The target is the capsid protein of Beihai levi-like virus 21, or possibly one domain of it. Its binding site spans a β-sheet, including an exposed edge strand, and a neighbouring helical surface.

Target sequence: MPKIANIVINDGTKDITLQPVNIDREGVAHFREKDVSILEAIRLTVQLRQPSVNGNVYRCKAKLVVPVVEVVGNVRTTVRTLTETTEVLFTQDSLGTERQRVANLTKSLAGHATLMSVVQDASPIYG

Starting binder, a 64-residue miniprotein: MIILRTKFSETPDDSEDGYEEFDLLNLSEEDAARLAALFAKRPPASASAFFGEGGIFPALLKQQ

A model of the two together, with the target as the first chain:
Amino acid sequence: MPKIANIVINDGTKDITLQPVNIDREGVAHFREKDVSILEAIRLTVQLRQPSVNGNVYRCKAKLVVPVVEVVGNVRTTVRTLTETTEVLFTQDSLGTERQRVANLTKSLAGHATLMSVVQDASPIYG
Amino acid sequence: MIILRTKFSETPDDSEDGYEEFDLLNLSEEDAARLAALFAKRPPASASAFFGEGGIFPALLKQQ
Repeated sequence: MPKIANIVINDGTKDITLQPVNIDREGVAHFREKDVSILEAIRLTVQLRQPSVNGNVYRCKAKLVVPVVEVVGNVRTTVRTLTETTEVLFTQDSLGTERQRVANLTKSLAGHATLMSVVQDASPIYG
Repeated sequence: MIILRTKFSETPDDSEDGYEEFDLLNLSEEDAARLAALFAKRPPASASAFFGEGGIFPALLKQQ
């Protein structure tokens, strides 16, 4: 479980701070963009779900919501809402080395770097 | 097993349809290219939040 603290993200030009809002009854952590109106604020939710009774899969779901606001008839109006949902599923028996390799691989996604070089370096060699 | 599922929409969408899935332990070069292309079309803020330094998923994966 990540600790509840501010999360800083980058939109390609500037850092954006997401502040914790609450953890709801279902254990979903809610974050909202600091110092931005509720109409325009970026929102993030994070939920870790434990395996079912006979299951062995953890599910971590993160959802980012980016309102797009424009002036329509002299009123600031949400004209689109960009929503991205990403979920990582992993089994209890995954190895720490496997998780570290995946963490390194996904780091390239954050930088929009060429993912292919990471895959080539991280691929297992089977003899 | 480590699976990534991801969906992007320009409207609110809570359905279970529309996800792309990737097996991160057995990621082929073709699937790696497809995954990179998906995130290149998205705002950098989403990739930063999920996978960036101190992001949600790298921290979670390191703890387990």

All structures and effects on binding described here are computed rather than measured. Each mutant is built on and compared with the incumbent, the best design so far, and its changes are carried forward only if it takes that place.

## Mutant 1: R5Y, R42Q, P44E

With R5Y, R42Q and P44E, predicted affinity decreases sharply. In the starting binder, Arg5 of the strand forms a salt bridge with target Glu87, Arg42 in a loop forms another with target Glu84, and Pro44 of the second helix rests on target Asp11 and Gly12. The mutant has no reliable pose, but removing two positive charges and adding a negative one plausibly suits these acidic partners poorly.

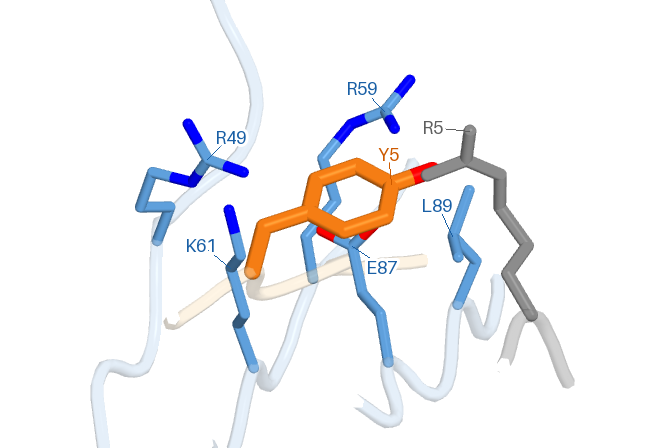
R5Y overlaid on the earlier pose near target Glu87 and Leu89, with the old side chain gray, the new one orange and target residues blue. These views use one predicted model apiece and draw its polar contacts as dashes; the discussion ignores those that don't recur across predictions.

## Mutant 2: E16D, L27M, L35K

E16D, L27M and L35K bring a large decrease in predicted affinity, and no dependable pose. Among the binder's loop residues, Glu16 only grazes target Lys61, while Leu27 lies against target Leu105. Leu35, in the first helix, meets target Leu109, so a charge on this hydrophobic contact is the likeliest cause.

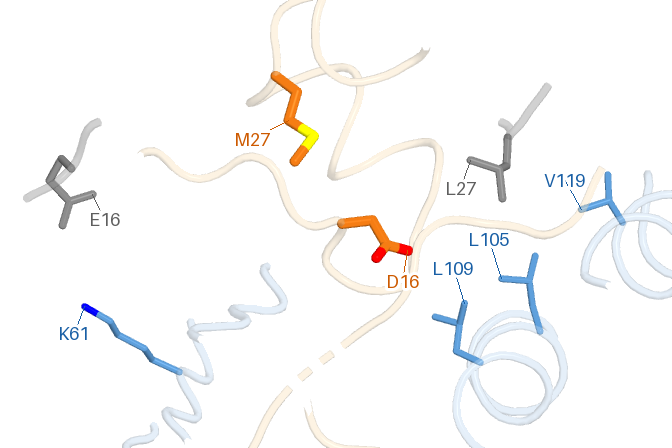
E16D and L27M overlaid on the earlier pose, with target Lys61, Leu105 and Leu109.

## Mutant 3: M1N, F50N

When M1N is combined with F50N, predicted affinity decreases. The binder's terminal Asn1 keeps the backbone hydrogen bonds to target Thr91 but loses the methionine's packing there and on target Val57. In the second helix, Asn50 trades aromatic packing on target Ala62, Glu84 and Thr86 for a hydrogen bond to Glu84, which apparently does not repay the lost nonpolar contact.

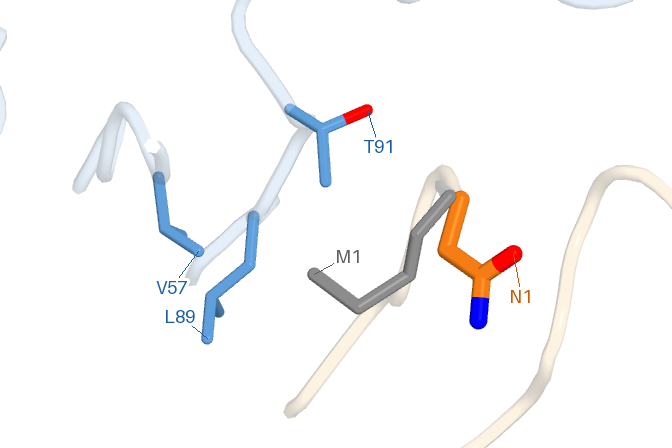
M1N beside target Val57, Leu89 and Thr91.

## Mutant 4: E10F, L27I, F39Y

For E10F, L27I and F39Y, predicted affinity decreases steeply. Binder Glu10, just past the strand, pairs its backbone with target Thr81 and lies on target Leu82. Binder Leu27 touches target Leu105, and Phe39 of the first helix brushes target Glu84 and Thr86. The mutant cannot be placed with confidence, and these contacts do not reveal why.

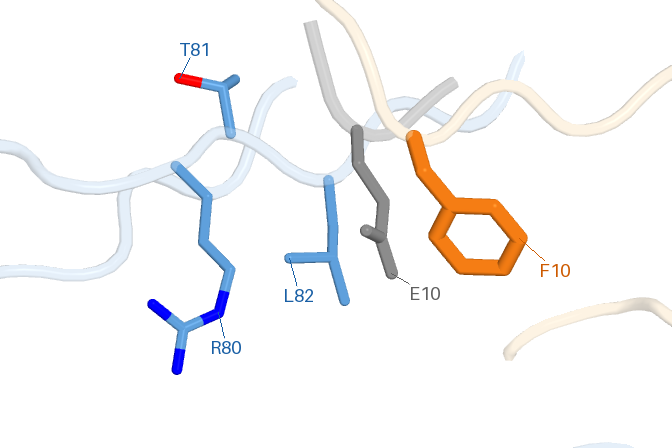
E10F beside target Arg80, Thr81 and Leu82.

## Mutant 5: K7E, L27F

The pair K7E and L27F greatly decreases predicted affinity and leaves the pose uncertain. Lys7, in the binder's strand, bonds to target Thr85 through its backbone, as glutamate could also do. Phenylalanine may fit poorly where binder Leu27 met target Leu105, but the charge reversal cannot be excluded.

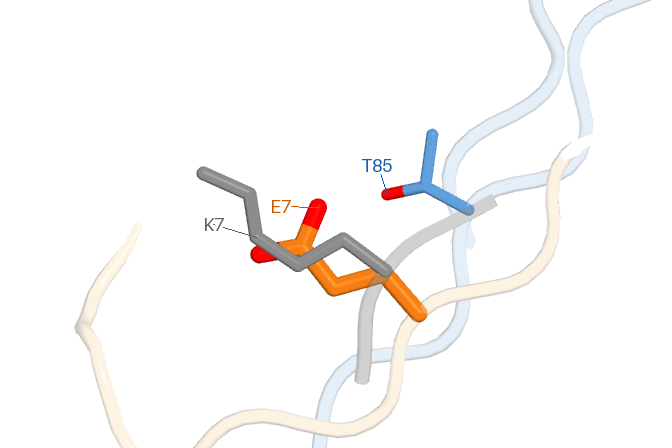
K7E beside target Thr85.

## Mutant 6: A45E, S46A

With A45E and S46A, predicted affinity increases, and this mutant becomes the incumbent. Both lie in the binder's second helix. Glu45 loses the alanine's backbone bond to target Asn10 and sits near the like charge of target Asp11, but adds packing on target Ile9. Ala46 still touches target Glu84, without the serine's hydrogen bond.

Elsewhere, binder Glu16 forms a salt bridge with target Lys61, and binder Phe39 and Ala40 reach target Ala110 and Ala113, respectively. The benefit may therefore come from better overall seating.

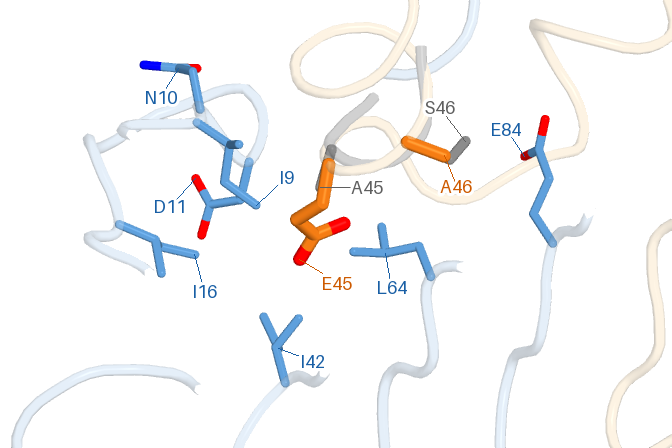
A45E and S46A with target Ile9, Asn10, Asp11 and Glu84.

## Mutant 7: T11E, P12D, F51Y

T11E, P12D and F51Y together increase predicted affinity, and all are carried forward. In the loop after the binder's strand, Glu11 keeps the backbone pairing with target Thr81 and adds a backbone bond to target Thr83. Asp12 replaces the proline's packing on Thr81 with salt bridges to target Arg43 and Lys63.

In the second helix, binder Tyr51 retains the phenylalanine's contacts with target Thr106 and Ala110 while hydrogen bonding to target Glu84 and Thr86. Both regions seem better matched to their polar surroundings, although the contributions cannot be separated.

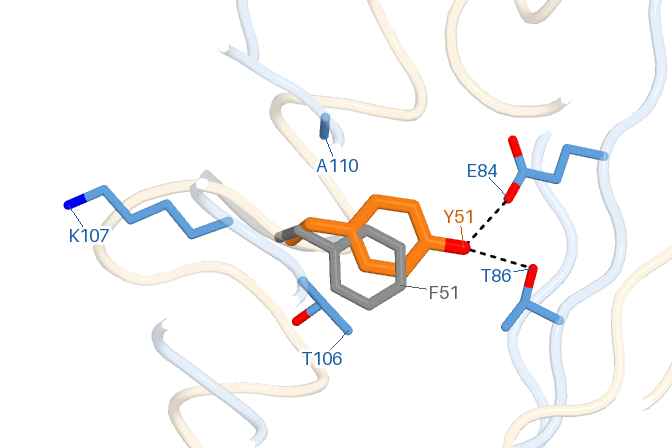
F51Y among target Glu84, Thr86, Thr106 and Ala110.

## Mutant 8: R5L, E53P

After R5L and E53P, predicted affinity decreases greatly, with no credible pose. The changes remove the charges behind two salt bridges, from Arg5 in the binder's strand to target Glu87 and from Glu53 in a binder loop to target Lys107. Proline may also distort that loop.

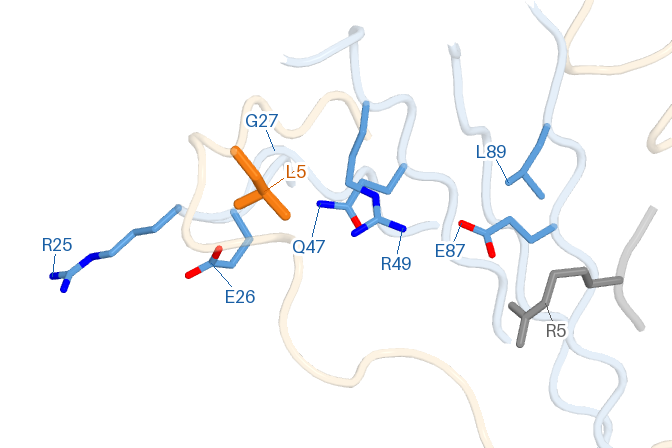
R5L overlaid on the earlier pose near target Arg49, Glu87 and Leu89.

## Mutant 9: Y51F, L61S

Y51F with L61S produces a large decrease in predicted affinity. Binder Phe51 still meets target Thr106 and Ala110 but cannot make the tyrosine's hydrogen bonds. In the third helix, Ser61 keeps contact with target Arg99 and bonds to target Gln100, yet gives up the leucine's packing on target Phe90 and Ala103. The salt bridge from binder Asp12 to target Arg43 also disappears. Since earlier incumbents carried Phe51, the missing leucine may matter considerably.

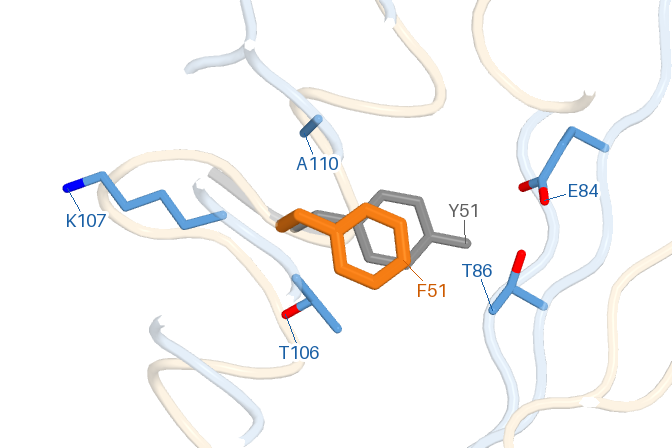
Y51F among target Glu84, Thr86, Thr106 and Ala110.

## Mutant 10: I3S, P44R, I56V

Combining I3S, P44R and I56V decreases predicted affinity sharply, and no trustworthy pose emerges. In the incumbent, Ile3 of the strand pairs with and packs against target Leu89, Pro44 touches target Asp11, and Ile56 of the third helix covers target Leu44 and Val46. Shrinking both isoleucines could weaken hydrophobic packing, while losing proline could unsettle the start of the second helix.

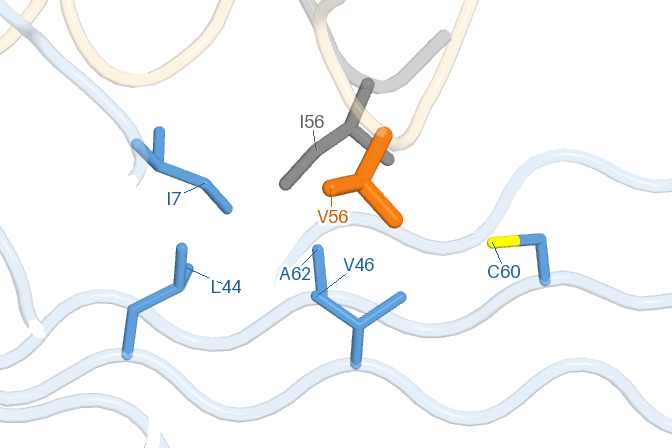
I56V overlaid on the earlier pose near target Leu44, Val46 and Ala62.

## Mutant 11: D13L, E45K, K62N

A large decrease in predicted affinity follows D13L, E45K and K62N. Binder Asp13, in a loop, scarcely reaches target Lys63 and Thr85, and Lys62 of the third helix touches target Gln100. Binder Glu45 lies against target Ile9, Asp11, Ile42 and Val66. Lysine might seem a better partner for Asp11, but the mutant has no reliable pose, and the contacts leave this unexplained.

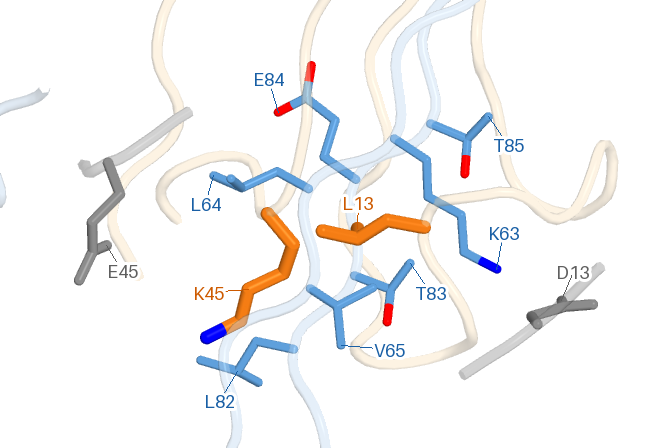
E45K and D13L overlaid on the earlier pose near target Lys63, Leu64, Glu84 and Thr85.

## Mutant 12: L35M, F57Q

Under L35M and F57Q, predicted affinity decreases substantially. Binder Met35 preserves the contact with target Leu109. Gln57, in the third helix, touches target Ala103 instead of the sheet surface that phenylalanine covered at target Cys60, Ala62, Thr86 and Val88. Binder Asp12 and Glu53 each lose a salt bridge, and Tyr51 a hydrogen bond, suggesting that the ring helps seat the wider interface.

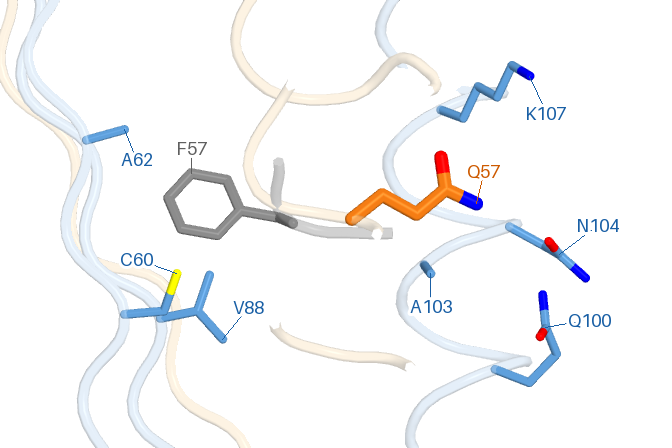
F57Q with target Cys60, Ala62, Val88 and Ala103.

## Mutant 13: I2T, E11R

I2T and E11R decrease predicted affinity by a wide margin. Ile2, in the binder's strand, packs among target Phe90, Ser94, Glu98, Arg99 and Val102, whereas threonine reaches only Val102. Binder Arg11 keeps the glutamate's backbone bonds. The pose shifts and binder Met1 loses its hold on target Val57 and Thr91, which points to the smaller, more polar residue at position 2.

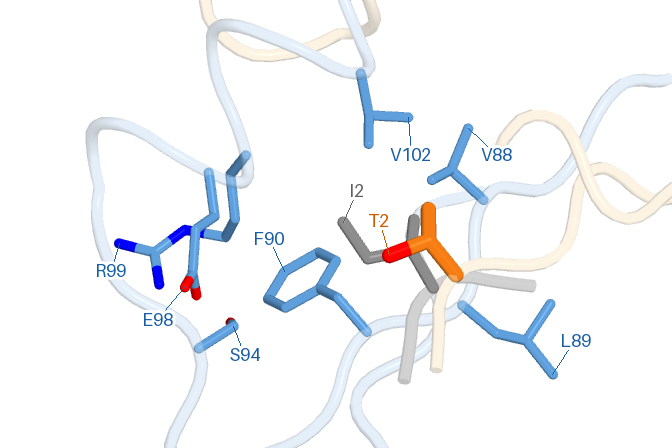
I2T with target Phe90, Glu98, Arg99 and Val102.

## Mutant 14: F39G, E53P

With F39G and E53P, the decrease in predicted affinity is large. Neither new residue makes a lasting contact, so the binder loses Phe39's packing on target Leu109 and Ala110 and Glu53's salt bridge to target Lys107. Some contacts along the binder's strand also vanish. Glycine may additionally destabilize the first helix.

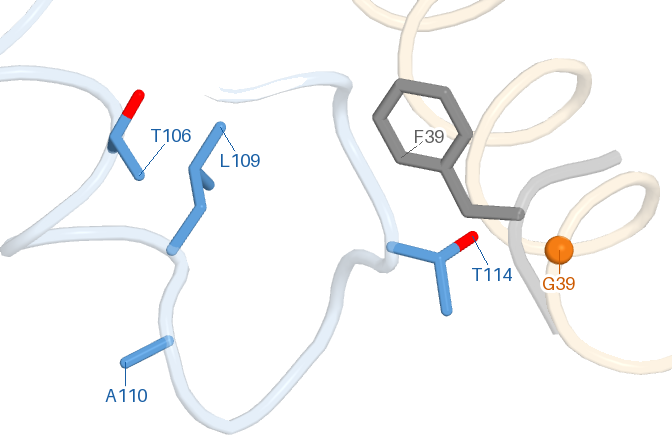
F39G beside target Thr106, Leu109 and Ala110.

## Mutant 15: D12L, P44L, E45V

D12L, P44L and E45V shift predicted affinity far downward. Binder Leu12 contacts target Val65 and Thr81 but forfeits the salt bridges to target Arg43 and Lys63. Binder Leu44 adds contacts with target Ile9 and Ile16, while Val45 abandons the glutamate's packing and only skims target Leu64 and Glu84. The pose moves, and the new hydrophobic contacts apparently fail to offset the losses.

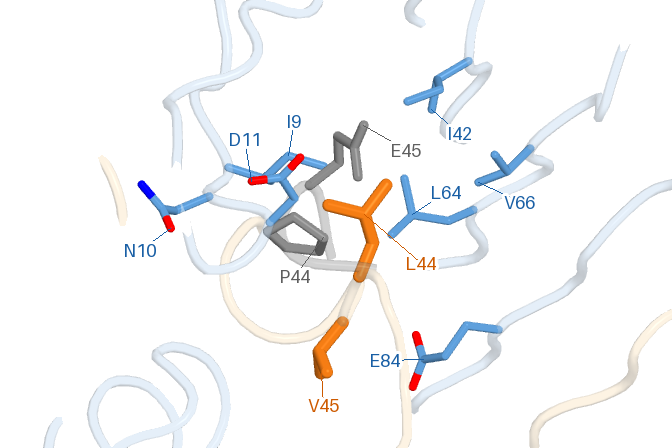
E45V and P44L, with the old binder overlaid on the new pose, near target Ile9, Asp11, Leu64 and Glu84.

## Mutant 16: E11I, L60V

E11I and L60V increase predicted affinity, making this mutant the incumbent. Binder Ile11 retains the backbone bonds to target Thr81 and Thr83, and its β-branched side chain may favor an extended chain. In the third helix, Val60 keeps target Cys60 and Phe90 but no longer reaches target Leu48. Binder Ile56 gains target Ala62, and Pro58 takes over target Ala103 from Leu61, so the smaller residue may let this helix settle differently.

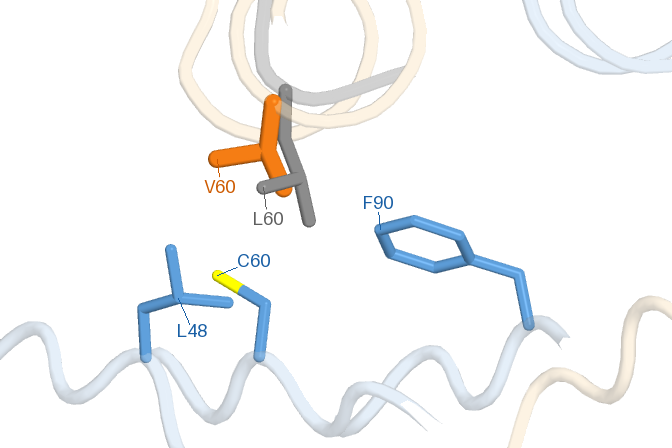
L60V with target Leu48, Cys60 and Phe90.

## Mutant 17: D12S, E45D, E53P

For D12S, E45D and E53P, predicted affinity decreases heavily and the pose is unresolved. Binder positions 12 and 53 lose the charges that paired with target Arg43, Lys63 and Lys107. The shorter Asp45 would keep a negative charge near target Asp11 while probably packing less than glutamate.

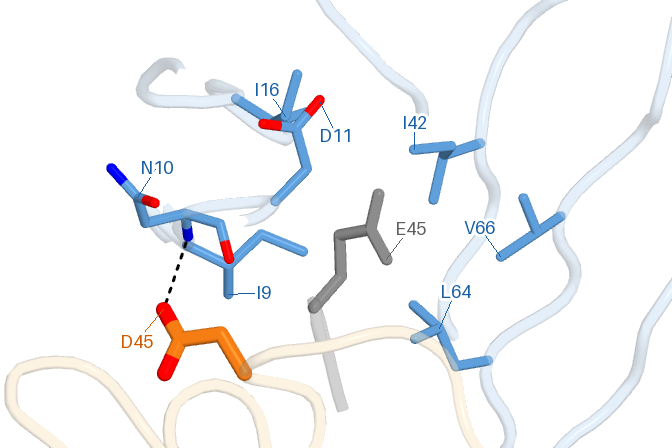
E45D with target Ile9, Asp11, Ile42 and Val66.

## Mutant 18: I3M, L25D

Introducing I3M and L25D causes a large decrease in predicted affinity. Met3 preserves the binder strand's pairing with target Leu89. Binder Leu25, in a loop, rested on target Glu98, but aspartate makes no stable contact, perhaps through charge repulsion. The pose shifts, and binder Met1, Leu4 and Leu35 lose packing contacts.

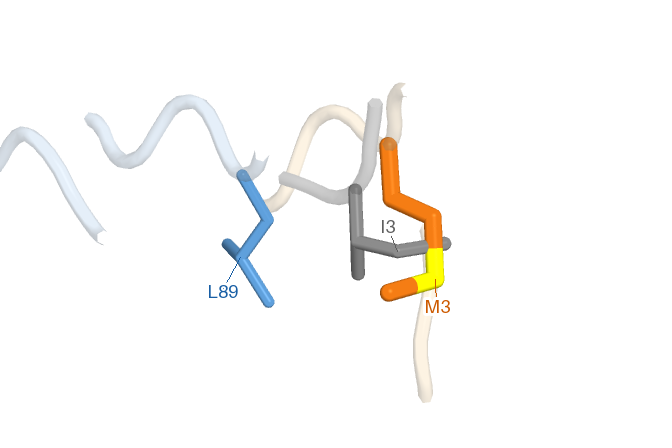
I3M beside target Leu89.

## What the predictions favor

The best design is mutant 16, which carries A45E, S46A, T11I, P12D, F51Y and L60V. Its modelled interface is confident, and its predicted affinity is far above that of the starting binder.

Final sequence: MIILRTKFSEIDDDSEDGYEEFDLLNLSEEDAARLAALFAKRPPEAASAFYGEGGIFPAVLKQQ

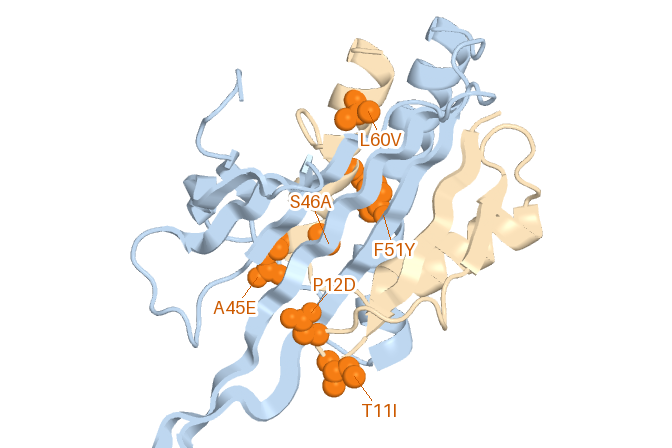
The final complex, with the target pale blue, the binder pale orange and side chains that differ from the start as orange spheres.

Every mutant combines several changes, so preferences at individual positions remain inferences. The predictions favor a binder strand paired with the target's edge from Thr81 to Thr91, supported by hydrophobic side chains on the sheet and adjacent helix. These include binder Ile2 and Leu61 near target Phe90, Phe50 and Phe57 on the sheet, and Leu35 and Phe39 at target Leu109. The smaller valine suffices at binder position 60.

Around this core, the predictions favor complementary polar groups: binder Arg5 for target Glu87, Arg42 and Tyr51 for target Glu84, Asp12 for target Arg43 and Lys63, and Glu53 for target Lys107. Binder Glu45 is accommodated despite nearby target Asp11. They disfavor removing these salt bridges, putting proline at binder position 53, or replacing the large hydrophobic residues with polar side chains or glycine.